The most distinctive feature of this binding site is a leucine on a helical stretch of the target, an oily side chain with charged and polar neighbors close by in the sequence. The target is a RelE/ParE family toxin from Fimbriimonas ginsengisoli; toxins of this family are normally held in check by a partner antitoxin. The binder is a small helical protein of 63 residues. Both the complexes and the verdicts on binding were computed, by scoring interfaces that a model had generated, and nothing was measured.

Target sequence: MEFRFDDPKLELLYSTGGGPLRTKLSEAIVRQFFKVVGNIDAATDERELRALKSRRFEKLSGDLAGRYSMRLNDQFRLVFKFDDKVLVIEEIKDYHR
Starting binder sequence: MKNLKGLSPHEIYDVVLMETFDFFMRLREEVKNSSPEAKEAVYAGFKEFAKIMADIKEELDAQ

Co-folded model of the target and the binder:
């Protein structure tokens, strides 16, 4: 499906495998980031993303109302929103802070 | 800019990547109150930089 990055650091990481996030995230998290973005790229629509049980596609609430997440591992999730039919990737969020 | 003497090709790549990324972030700040056209031009430049660096990375890794 159509997607873009709202964070230039994430965009650079995806495009080149490098940049300011490469040294701040473990190699395992970076691999999961590429896999999740690959799932987004390959999906026809959000129903296919919801079907990926291990990603725990979730609508967020509170301060993140209108946002969604998918699991990278037990600690980190990819946070995104929808702008019309485009998935907008906003951040990698730590859920065990 | 860091001294590039004695660095490997991959190390030079990483220096260029980080230095140019930092430049684009400063440029984005400089145009934050400018016209939509100016902001779009800076964003388009960043997109092209990322694409070029991705291509160079592929070539470098193939060696």
């Amino acid at each position: 499906m159509e997607f873009r990055f709202d964070d230039p650091k994430l965009e650079l990481l995806y495009s080149t495998g490098g940049g300011p996030l490469r040294t701040k995230l473990s190699e395992a998290i970076v691999r999961q980031f590429f896999k999740v973005v690959g799932n987004i790229d390959a999906a026809t629509d959000e129903r296919e993303l919801r079907a990926l049980k291990s990603r725990r596609f979730e609508k967020l609430s509170g301060d993140l109302a209108g946002r969604y997440s998918m699991r990278l591992n037990d600690q980190f999730r990819l946070v995104f929103k929808f702008d019309d039919k485009v998935l907008v990737i906003e951040e990698i969020k730590d859920y065990h802070r | 800019m860091k001294n590039l003497k004695g660095l490997s090709p991959h190390e030079i790549y990483d220096v260029v990547l980080m230095e140019t990324f930092d430049f684009f972030m400063r440029l984005r700040e400089e145009v934050k109150n400018s016209s939509p056209e100016a902001k779009e031009a800076v964003y388009a430049g960043f997109k092209e930089f990322a694409k070029i660096m991705a291509d160079i990375k592929e070539e470098l890794d193939a060696q």

The leucine is Leu12 of the target. Around it lay target residues Pro8, Lys9, Glu11, Ser15 and Thr16, then the loop glycines Gly18 and Gly19, and Pro20. The starting binder faced them with two helices. From helix 1, Leu17 packed against Leu12, Thr16 and Gly18; Met18 met Gly19 and Pro20; Phe21 covered Pro8, Lys9, Leu12 and Pro20; and Met25 and Arg28 both rested on Pro8. From helix 2, Phe46 touched Pro8, Glu11 and Leu12, Phe49 touched Leu12, and Ala54 touched Ser15. This was the first current lead, and each design below was compared with the lead of its moment.

The first design carried three mutations in the binder: Phe21 to Trp, Ala54 to Thr and Lys57 to Gln. It was a far poorer predicted binder, so the current lead stayed. Phe21 had spanned four target residues, Ala54 had packed on Ser15, and Lys57 had only grazed Thr16. The model gave no trustworthy placement for the new side chains. Tryptophan is bulkier than phenylalanine and may not have fitted the same space, but the three mutations were not separated.

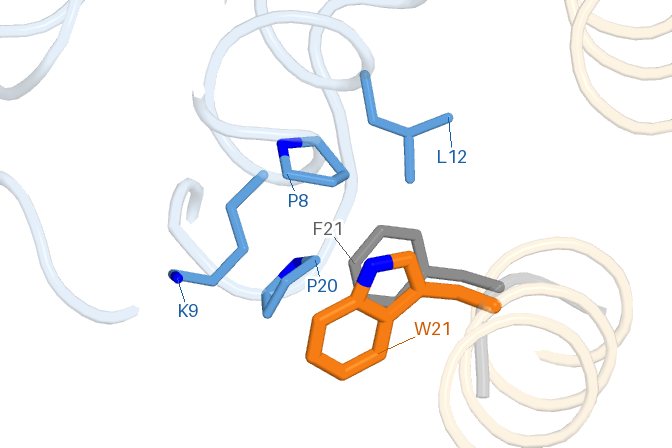
Binder mutation Phe21 to Trp, with the old side chain in gray, the new one in orange and target residues Pro8, Lys9, Leu12 and Pro20 in blue. The close-ups each come from a single predicted structure, whose polar contacts are dashed; only those that persist from model to model count as bonds in the text.

The next design combined Phe21 to His with Tyr43 to Arg, on helix 2. By the score it was far inferior, and the lead was kept. Phe21 was again the residue with the broad contact, while Tyr43 had brushed against Glu11 of the target. No reliable arrangement emerged for either replacement. Histidine is smaller and more polar than phenylalanine, which probably suits a surface of leucine and prolines less well. How much Arg43 contributed is unknown.

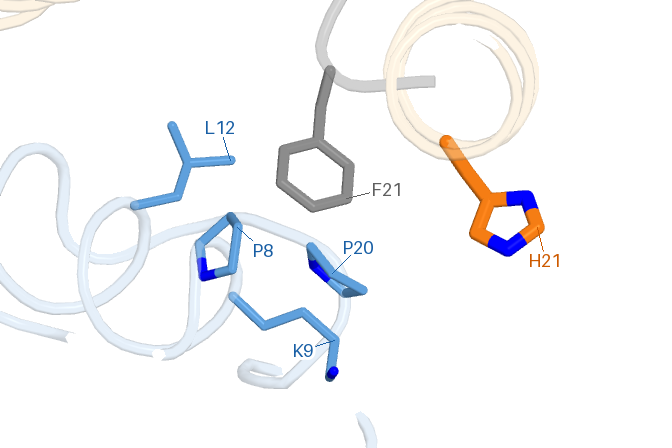
Binder mutation Phe21 to His, laid onto the earlier pose, with target residues Pro8, Lys9, Leu12 and Pro20.

Then came Tyr13 to Trp on helix 1, together with Glu40 to Lys on helix 2. Predicted binding was greatly improved, and this design became the current lead. Tyr13 had made only a light contact with Thr16; Trp13 packed on both Thr16 and Gly18, plausibly because its larger ring system covers more surface. Residue 40 had no steady contact with the target before or after, so the contacts cannot say what Lys40 did. Elsewhere, Tyr43 gained packing on Glu11 and Phe49 lost its packing on Leu12.

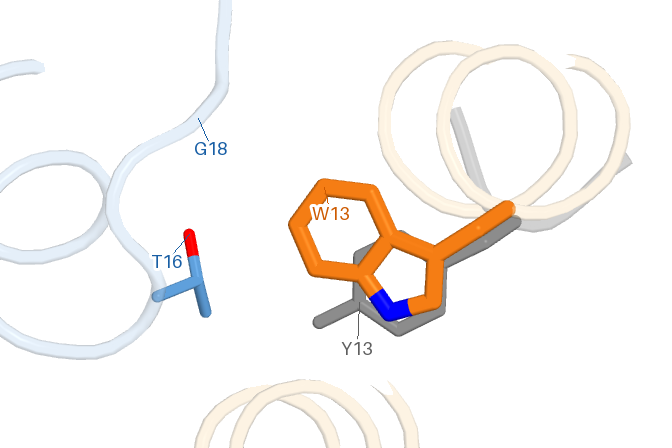
Binder mutation Tyr13 to Trp, with target residues Thr16 and Gly18.

On that new lead, Phe46 to Leu was paired with Ala50 to Ser, both on helix 2. The result was a far poorer predicted binder, and the lead did not change. Phe46 had packed on Pro8, Glu11 and Leu12, and Ala50 had lightly touched Leu12, Ser15 and Thr16. The new contacts could not be read with confidence. Leucine lacks the aromatic ring of phenylalanine, a likely loss of contact area, though Ser50 may have shared in the damage.

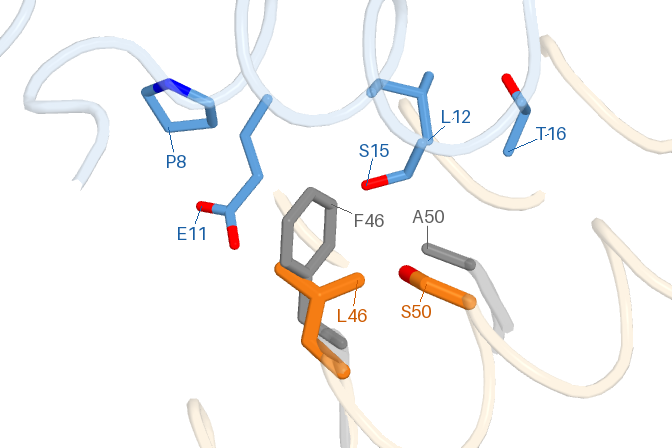
Binder mutations Phe46 to Leu and Ala50 to Ser, laid onto the earlier pose, with target residues Pro8, Glu11, Leu12, Ser15 and Thr16.

Three helix 1 positions changed together in the following design: Leu17 to Met, Phe21 to Leu and Met25 to Arg. Predicted binding was sharply reduced, and the lead remained in place. These residues had supplied much of helix 1's contact: Leu17 on Leu12, Thr16 and Gly18, Phe21 on its four partners, and Met25 on Pro8. The model could not place their replacements dependably. Removing a ring and adding a charge to an oily surface could both have hurt, but the design does not show which mattered most.

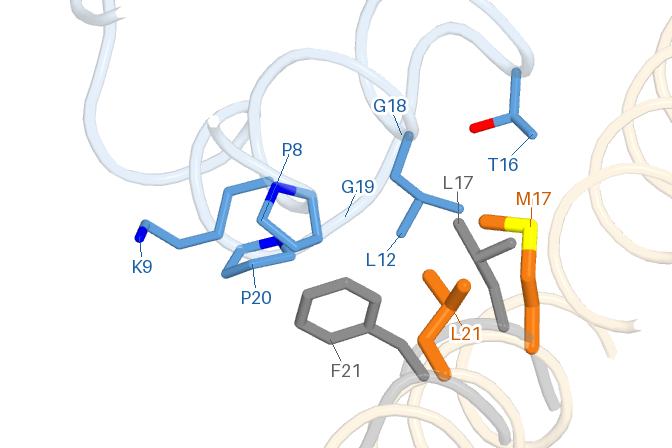
Binder mutations Leu17 to Met and Phe21 to Leu, laid onto the earlier pose, with target residues Pro8, Lys9, Leu12, Thr16, Gly18, Gly19 and Pro20.

A single mutation followed, Leu17 to Val. It was far inferior by the score, and the lead held. Here the effect belonged to one position. Leu17 had packed on Leu12, Thr16 and Gly18, and no secure pose was found with valine there. Valine is shorter by one carbon, so it probably filled that space less completely.

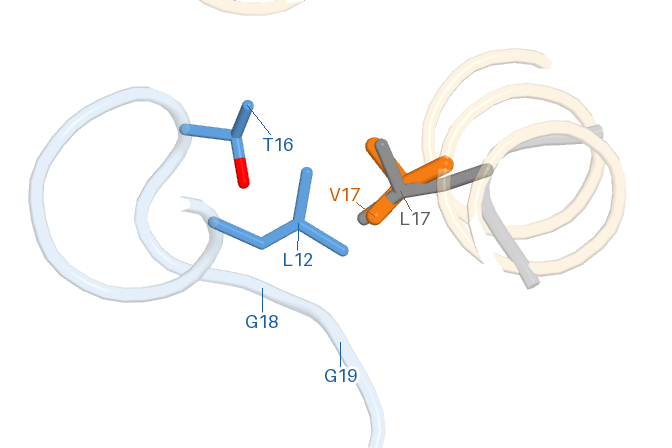
Binder mutation Leu17 to Val, with target residues Leu12, Thr16, Gly18 and Gly19.

Another single mutation was Ala50 to Leu, on helix 2. This design was a better predicted binder, by a plain margin, and became the current lead. Ala50 had only skimmed Leu12, Ser15 and Thr16, whereas Leu50 packed on Glu11, Leu12 and Ser15, as might be expected of a larger oily side chain beside Leu12. The surroundings adjusted too. Lys47 of the binder formed a salt bridge with Glu11, and Phe49 packed on Leu12 again, while Tyr43 lost its packing on Glu11 and Phe46 its packing on Leu12.

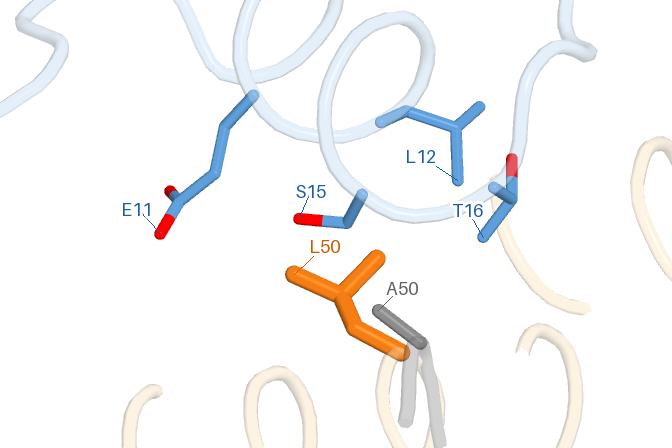
Binder mutation Ala50 to Leu, with target residues Glu11, Leu12, Ser15 and Thr16.

The next design changed Arg28 to Ile, Leu50 to Arg and Lys57 to Phe. It was a far poorer predicted binder, leaving the lead as it was. Arg28 had grazed Pro8 and Lys57 had grazed Thr16, while Leu50 held the packing just described. None of the three new side chains could be placed with confidence. A charged arginine beside Leu12 is a reasonable suspect, yet the other two mutations cannot be cleared.

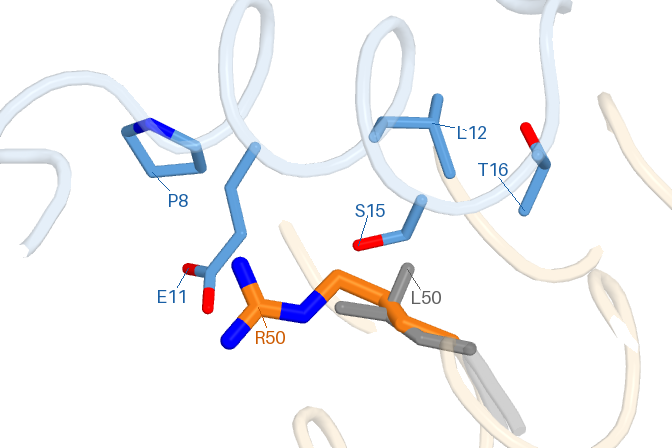
Binder mutation Leu50 to Arg, laid onto the earlier pose, with target residues Pro8, Glu11, Leu12, Ser15 and Thr16.

Leu17 to Phe was then joined with Lys57 to Glu. By the score the design was far inferior, and the lead went on unchanged. Leu17 was still packed on Leu12, Thr16 and Gly18, and Lys57 still had little more than a touch on Thr16. The modelled pose was too uncertain to show new contacts. Phenylalanine is larger than leucine and may have been too big for the space, but the charge reversal at position 57 came with it.

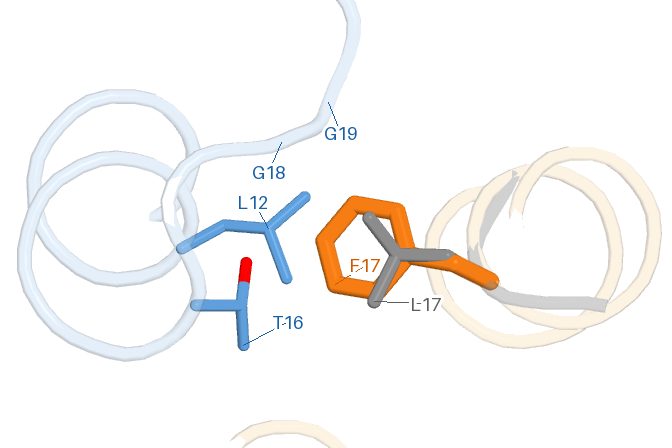
Binder mutation Leu17 to Phe, laid onto the earlier pose, with target residues Leu12, Thr16, Gly18 and Gly19.

Three mutations made up the next design: Phe21 to Glu, Tyr43 to Phe and Lys57 to Pro. Predicted binding was much reduced, and the lead survived. Phe21 had its wide contact to lose, Tyr43 had a hydrogen bond to Glu11, and Lys57 lightly touched Thr16. Again no dependable pose was available. Placing a negative charge where an aromatic ring had met leucine and prolines was probably costly. Proline can also disrupt a helix, so the blame cannot be assigned to Glu21 alone.

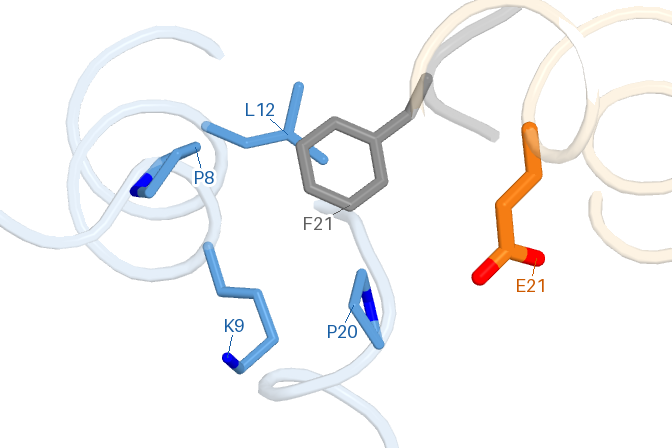
Binder mutation Phe21 to Glu, laid onto the earlier pose, with target residues Pro8, Lys9, Leu12 and Pro20.

Met25 to Tyr and Ala54 to Gly came next, one on each helix. The pair made a far poorer predicted binder, and the lead was retained. Met25 had packed on Pro8, and Ala54 had made slight contact with Ser15 and Thr16. The model was unsure where either replacement sat. Tyrosine is bulkier and more polar than methionine, and glycine tends to loosen helices; either might have contributed.

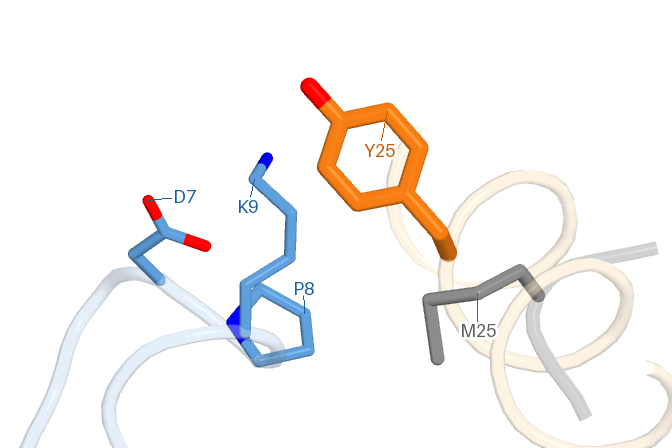
Binder mutation Met25 to Tyr, with target residues Asp7, Pro8 and Lys9.

Two helix 2 phenylalanines changed in the following design: Phe46 to Tyr and Phe49 to Leu. It was far inferior by the score, so the lead stood. Phe46 had packed on Pro8 and Phe49 on Leu12, and neither contact could be confirmed afterwards. Tyr46 kept a ring but added a polar hydroxyl, while Leu49 gave up its ring. The pairing left open which change did more harm.

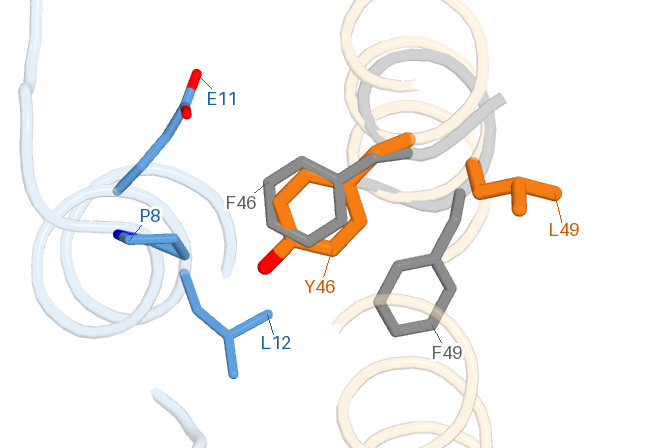
Binder mutations Phe46 to Tyr and Phe49 to Leu, with target residues Pro8, Glu11 and Leu12.

Tyr43 to Asn was next combined with Lys57 to Tyr. Predicted binding fell heavily, and the lead was not replaced. This time the new contacts were visible. Asn43 lost the hydrogen bond to Glu11 and had no steady partner, whereas Tyr57 packed on Leu12, Gly19 and Pro20. The binder also shifted: Trp13 lost Thr16 and Gly18, and Leu17 lost Thr16, while Met18 gained Pro8 and Phe21 gained Glu11. The new contacts of Tyr57 evidently did not make up for the whole change.

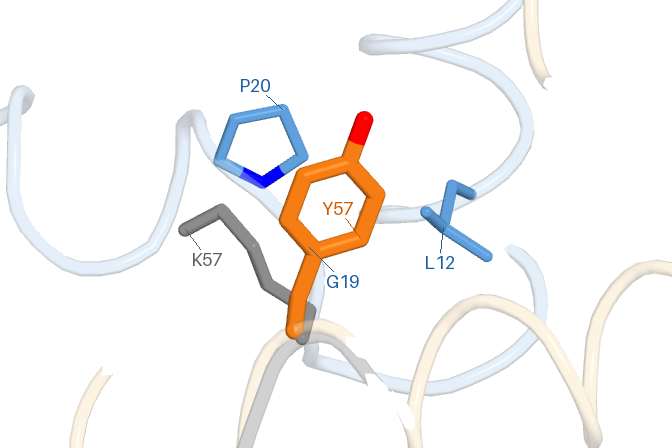
Binder mutation Lys57 to Tyr, with the old binder laid onto the new pose and target residues Leu12, Gly19 and Pro20.

Phe49 to Met and Ala54 to Arg formed the next design. It proved a far poorer predicted binder, and the lead was kept once more. Phe49 had packed on Leu12; Met49 only brushed it, perhaps because methionine has no ring to lay against the leucine. Arg54 made the same faint contact with Ser15 and Thr16 that Ala54 had made, so its contacts offered no explanation for the drop.

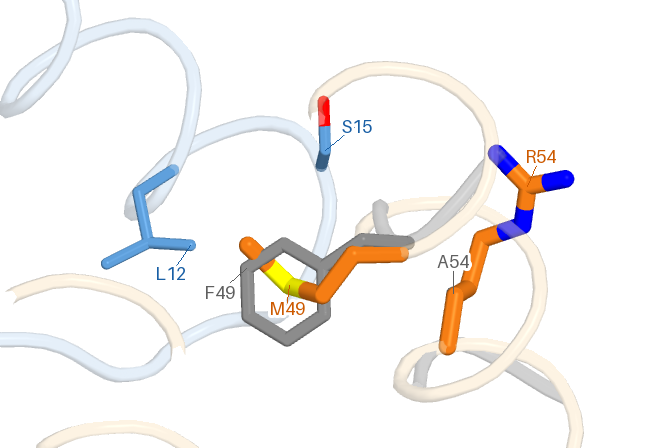
Binder mutations Phe49 to Met and Ala54 to Arg, with target residues Leu12 and Ser15.

The design after that altered Phe46 to Val, Phe49 to Trp and Leu50 to Ala. By the score it was far inferior, with no change of lead. Phe46 had covered Pro8, Phe49 had covered Leu12, and Leu50 had packed on Glu11, Leu12 and Ser15. The replacements had no trustworthy pose. Val46 and Ala50 are both smaller than what they replaced, which probably thinned the oily contact, though Trp49 changed at the same time.

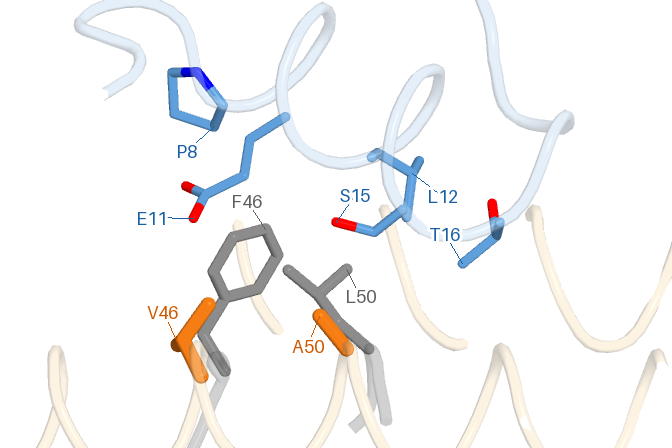
Binder mutations Phe46 to Val and Leu50 to Ala, laid onto the earlier pose, with target residues Pro8, Glu11, Leu12, Ser15 and Thr16.

Ile12 to Lys, Glu48 to Val and Lys57 to Arg were then introduced together. Predicted binding was improved, again plainly, and this became the current lead. Residues 12 and 48 had no steady contact with the target before or after, and Arg57 touched Thr16 as lightly as Lys57 had. The one gain recorded was at Tyr43, which packed on Glu11 again. The contacts do not reveal which of the three mutations helped.

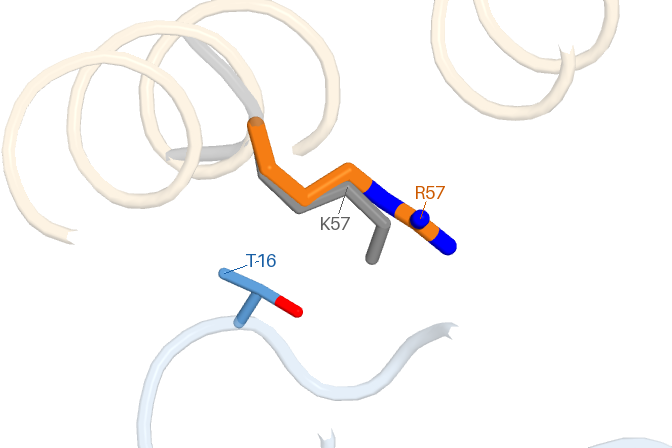
Binder mutation Lys57 to Arg, with target residue Thr16.

Phe49 to Leu was now made alone. The outcome was a far poorer predicted binder, and the lead remained. Phe49 had packed on Leu12, and no confident placement was found for its replacement. With nothing else altered, the loss can be traced to this position. Leucine is oily too, so the missing aromatic ring is the likeliest reason.

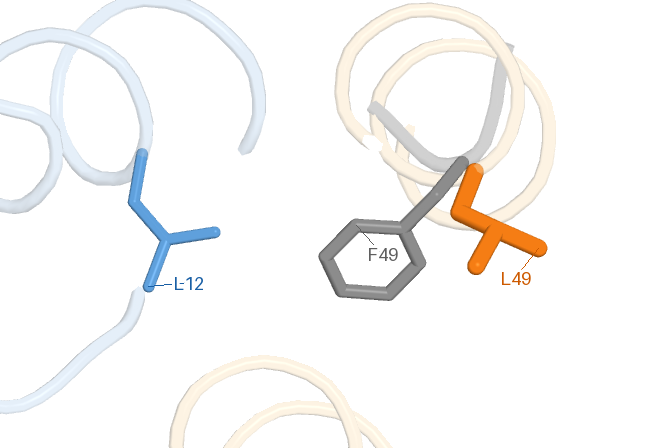
Binder mutation Phe49 to Leu, with target residue Leu12.

Leu50 to Val was also made alone. It was inferior by the score, by a plain rather than a large margin, so the lead was unchanged. Leu50 had packed on Glu11, Leu12 and Ser15; Val50 made only glancing contact with Leu12, Ser15 and Thr16. The salt bridge between Lys47 and Glu11 disappeared as well. Valine's shorter side chain probably could not supply the same packing.

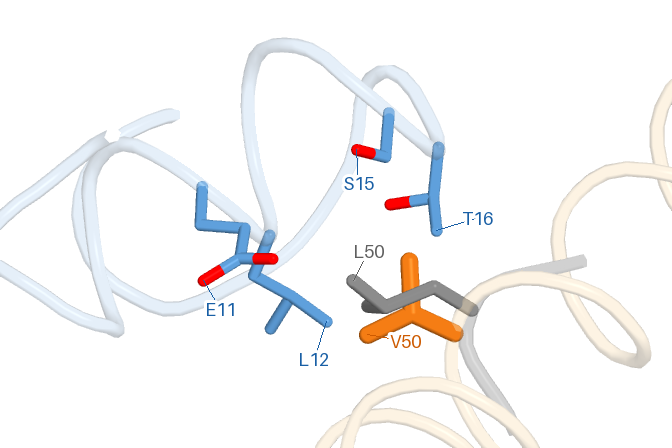
Binder mutation Leu50 to Val, with target residues Glu11, Leu12, Ser15 and Thr16.

One more design joined Leu17 to Ile, Arg28 to Glu and Arg57 to Gln. Predicted binding was greatly reduced, and it did not displace the lead. Leu17 had packed on Leu12, Thr16 and Gly18, Arg28 on Pro8, and Arg57 had barely met Thr16. The new pose was not reliable. Isoleucine matches leucine in size but branches differently, which may have mattered; the charge reversal at position 28 is an equally open possibility.

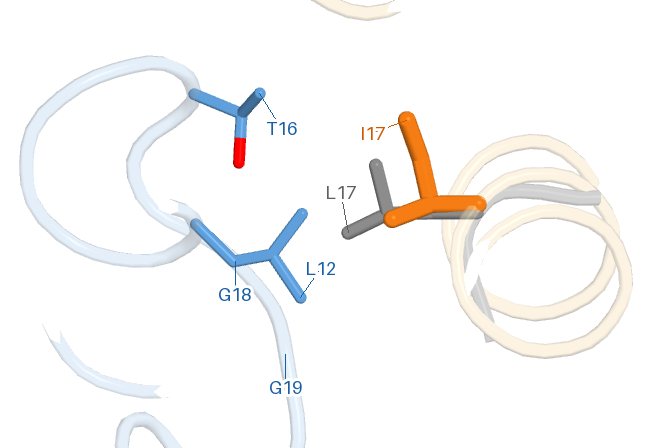
Binder mutation Leu17 to Ile, laid onto the earlier pose, with target residues Leu12, Thr16, Gly18 and Gly19.

The best design overall was therefore the one that added Lys12, Val48 and Arg57 to a binder already carrying Trp13, Lys40 and Leu50. It was a far better predicted binder than the starting design.

Best binder sequence: MKNLKGLSPHEKWDVVLMETFDFFMRLREEVKNSSPEAKKAVYAGFKVFLKIMADIREELDAQ

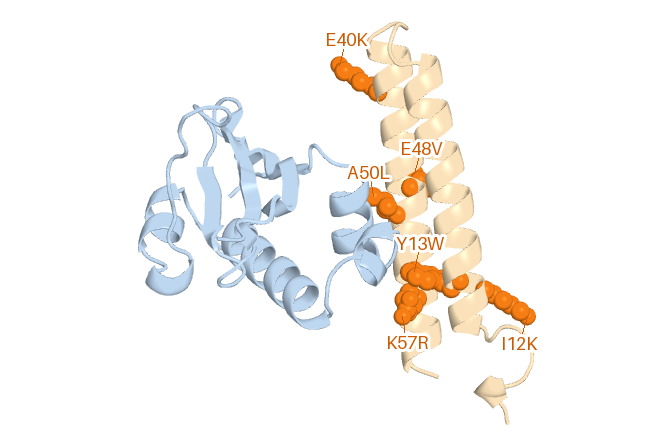
The whole complex, with the target in pale blue, the binder in pale orange and the side chains that differ from the start as orange spheres.

Taken together, the predictions favor a binder that meets Leu12 and the nearby prolines of this target with well-fitted oily side chains. The firmest lessons come from single mutations. Position 17 favored leucine over valine, position 49 favored phenylalanine over leucine, and position 50 favored leucine over both alanine and valine. At position 21, phenylalanine outlasted tryptophan, histidine, leucine and glutamate, and at position 46 it outlasted leucine, tyrosine and valine. Those replacements always came with other mutations, so the preference is likely rather than proven.

Toward Thr16 and Gly18, the predictions favor a large aromatic residue at position 13, although Trp13 arrived with Lys40. Near Glu11, they are consistent with keeping Tyr43 and a positive charge at Lys47, though Lys47 itself was never varied. Methionine at 25 and arginine at 28, both resting on Pro8, were also best left alone, on evidence from combined mutations only. Position 57 touched the target lightly, and arginine there was tolerated within an improved set. What the predictions advise against is trimming the oily residues at 17, 49 and 50, and, with less certainty, placing charge at 21 or 50.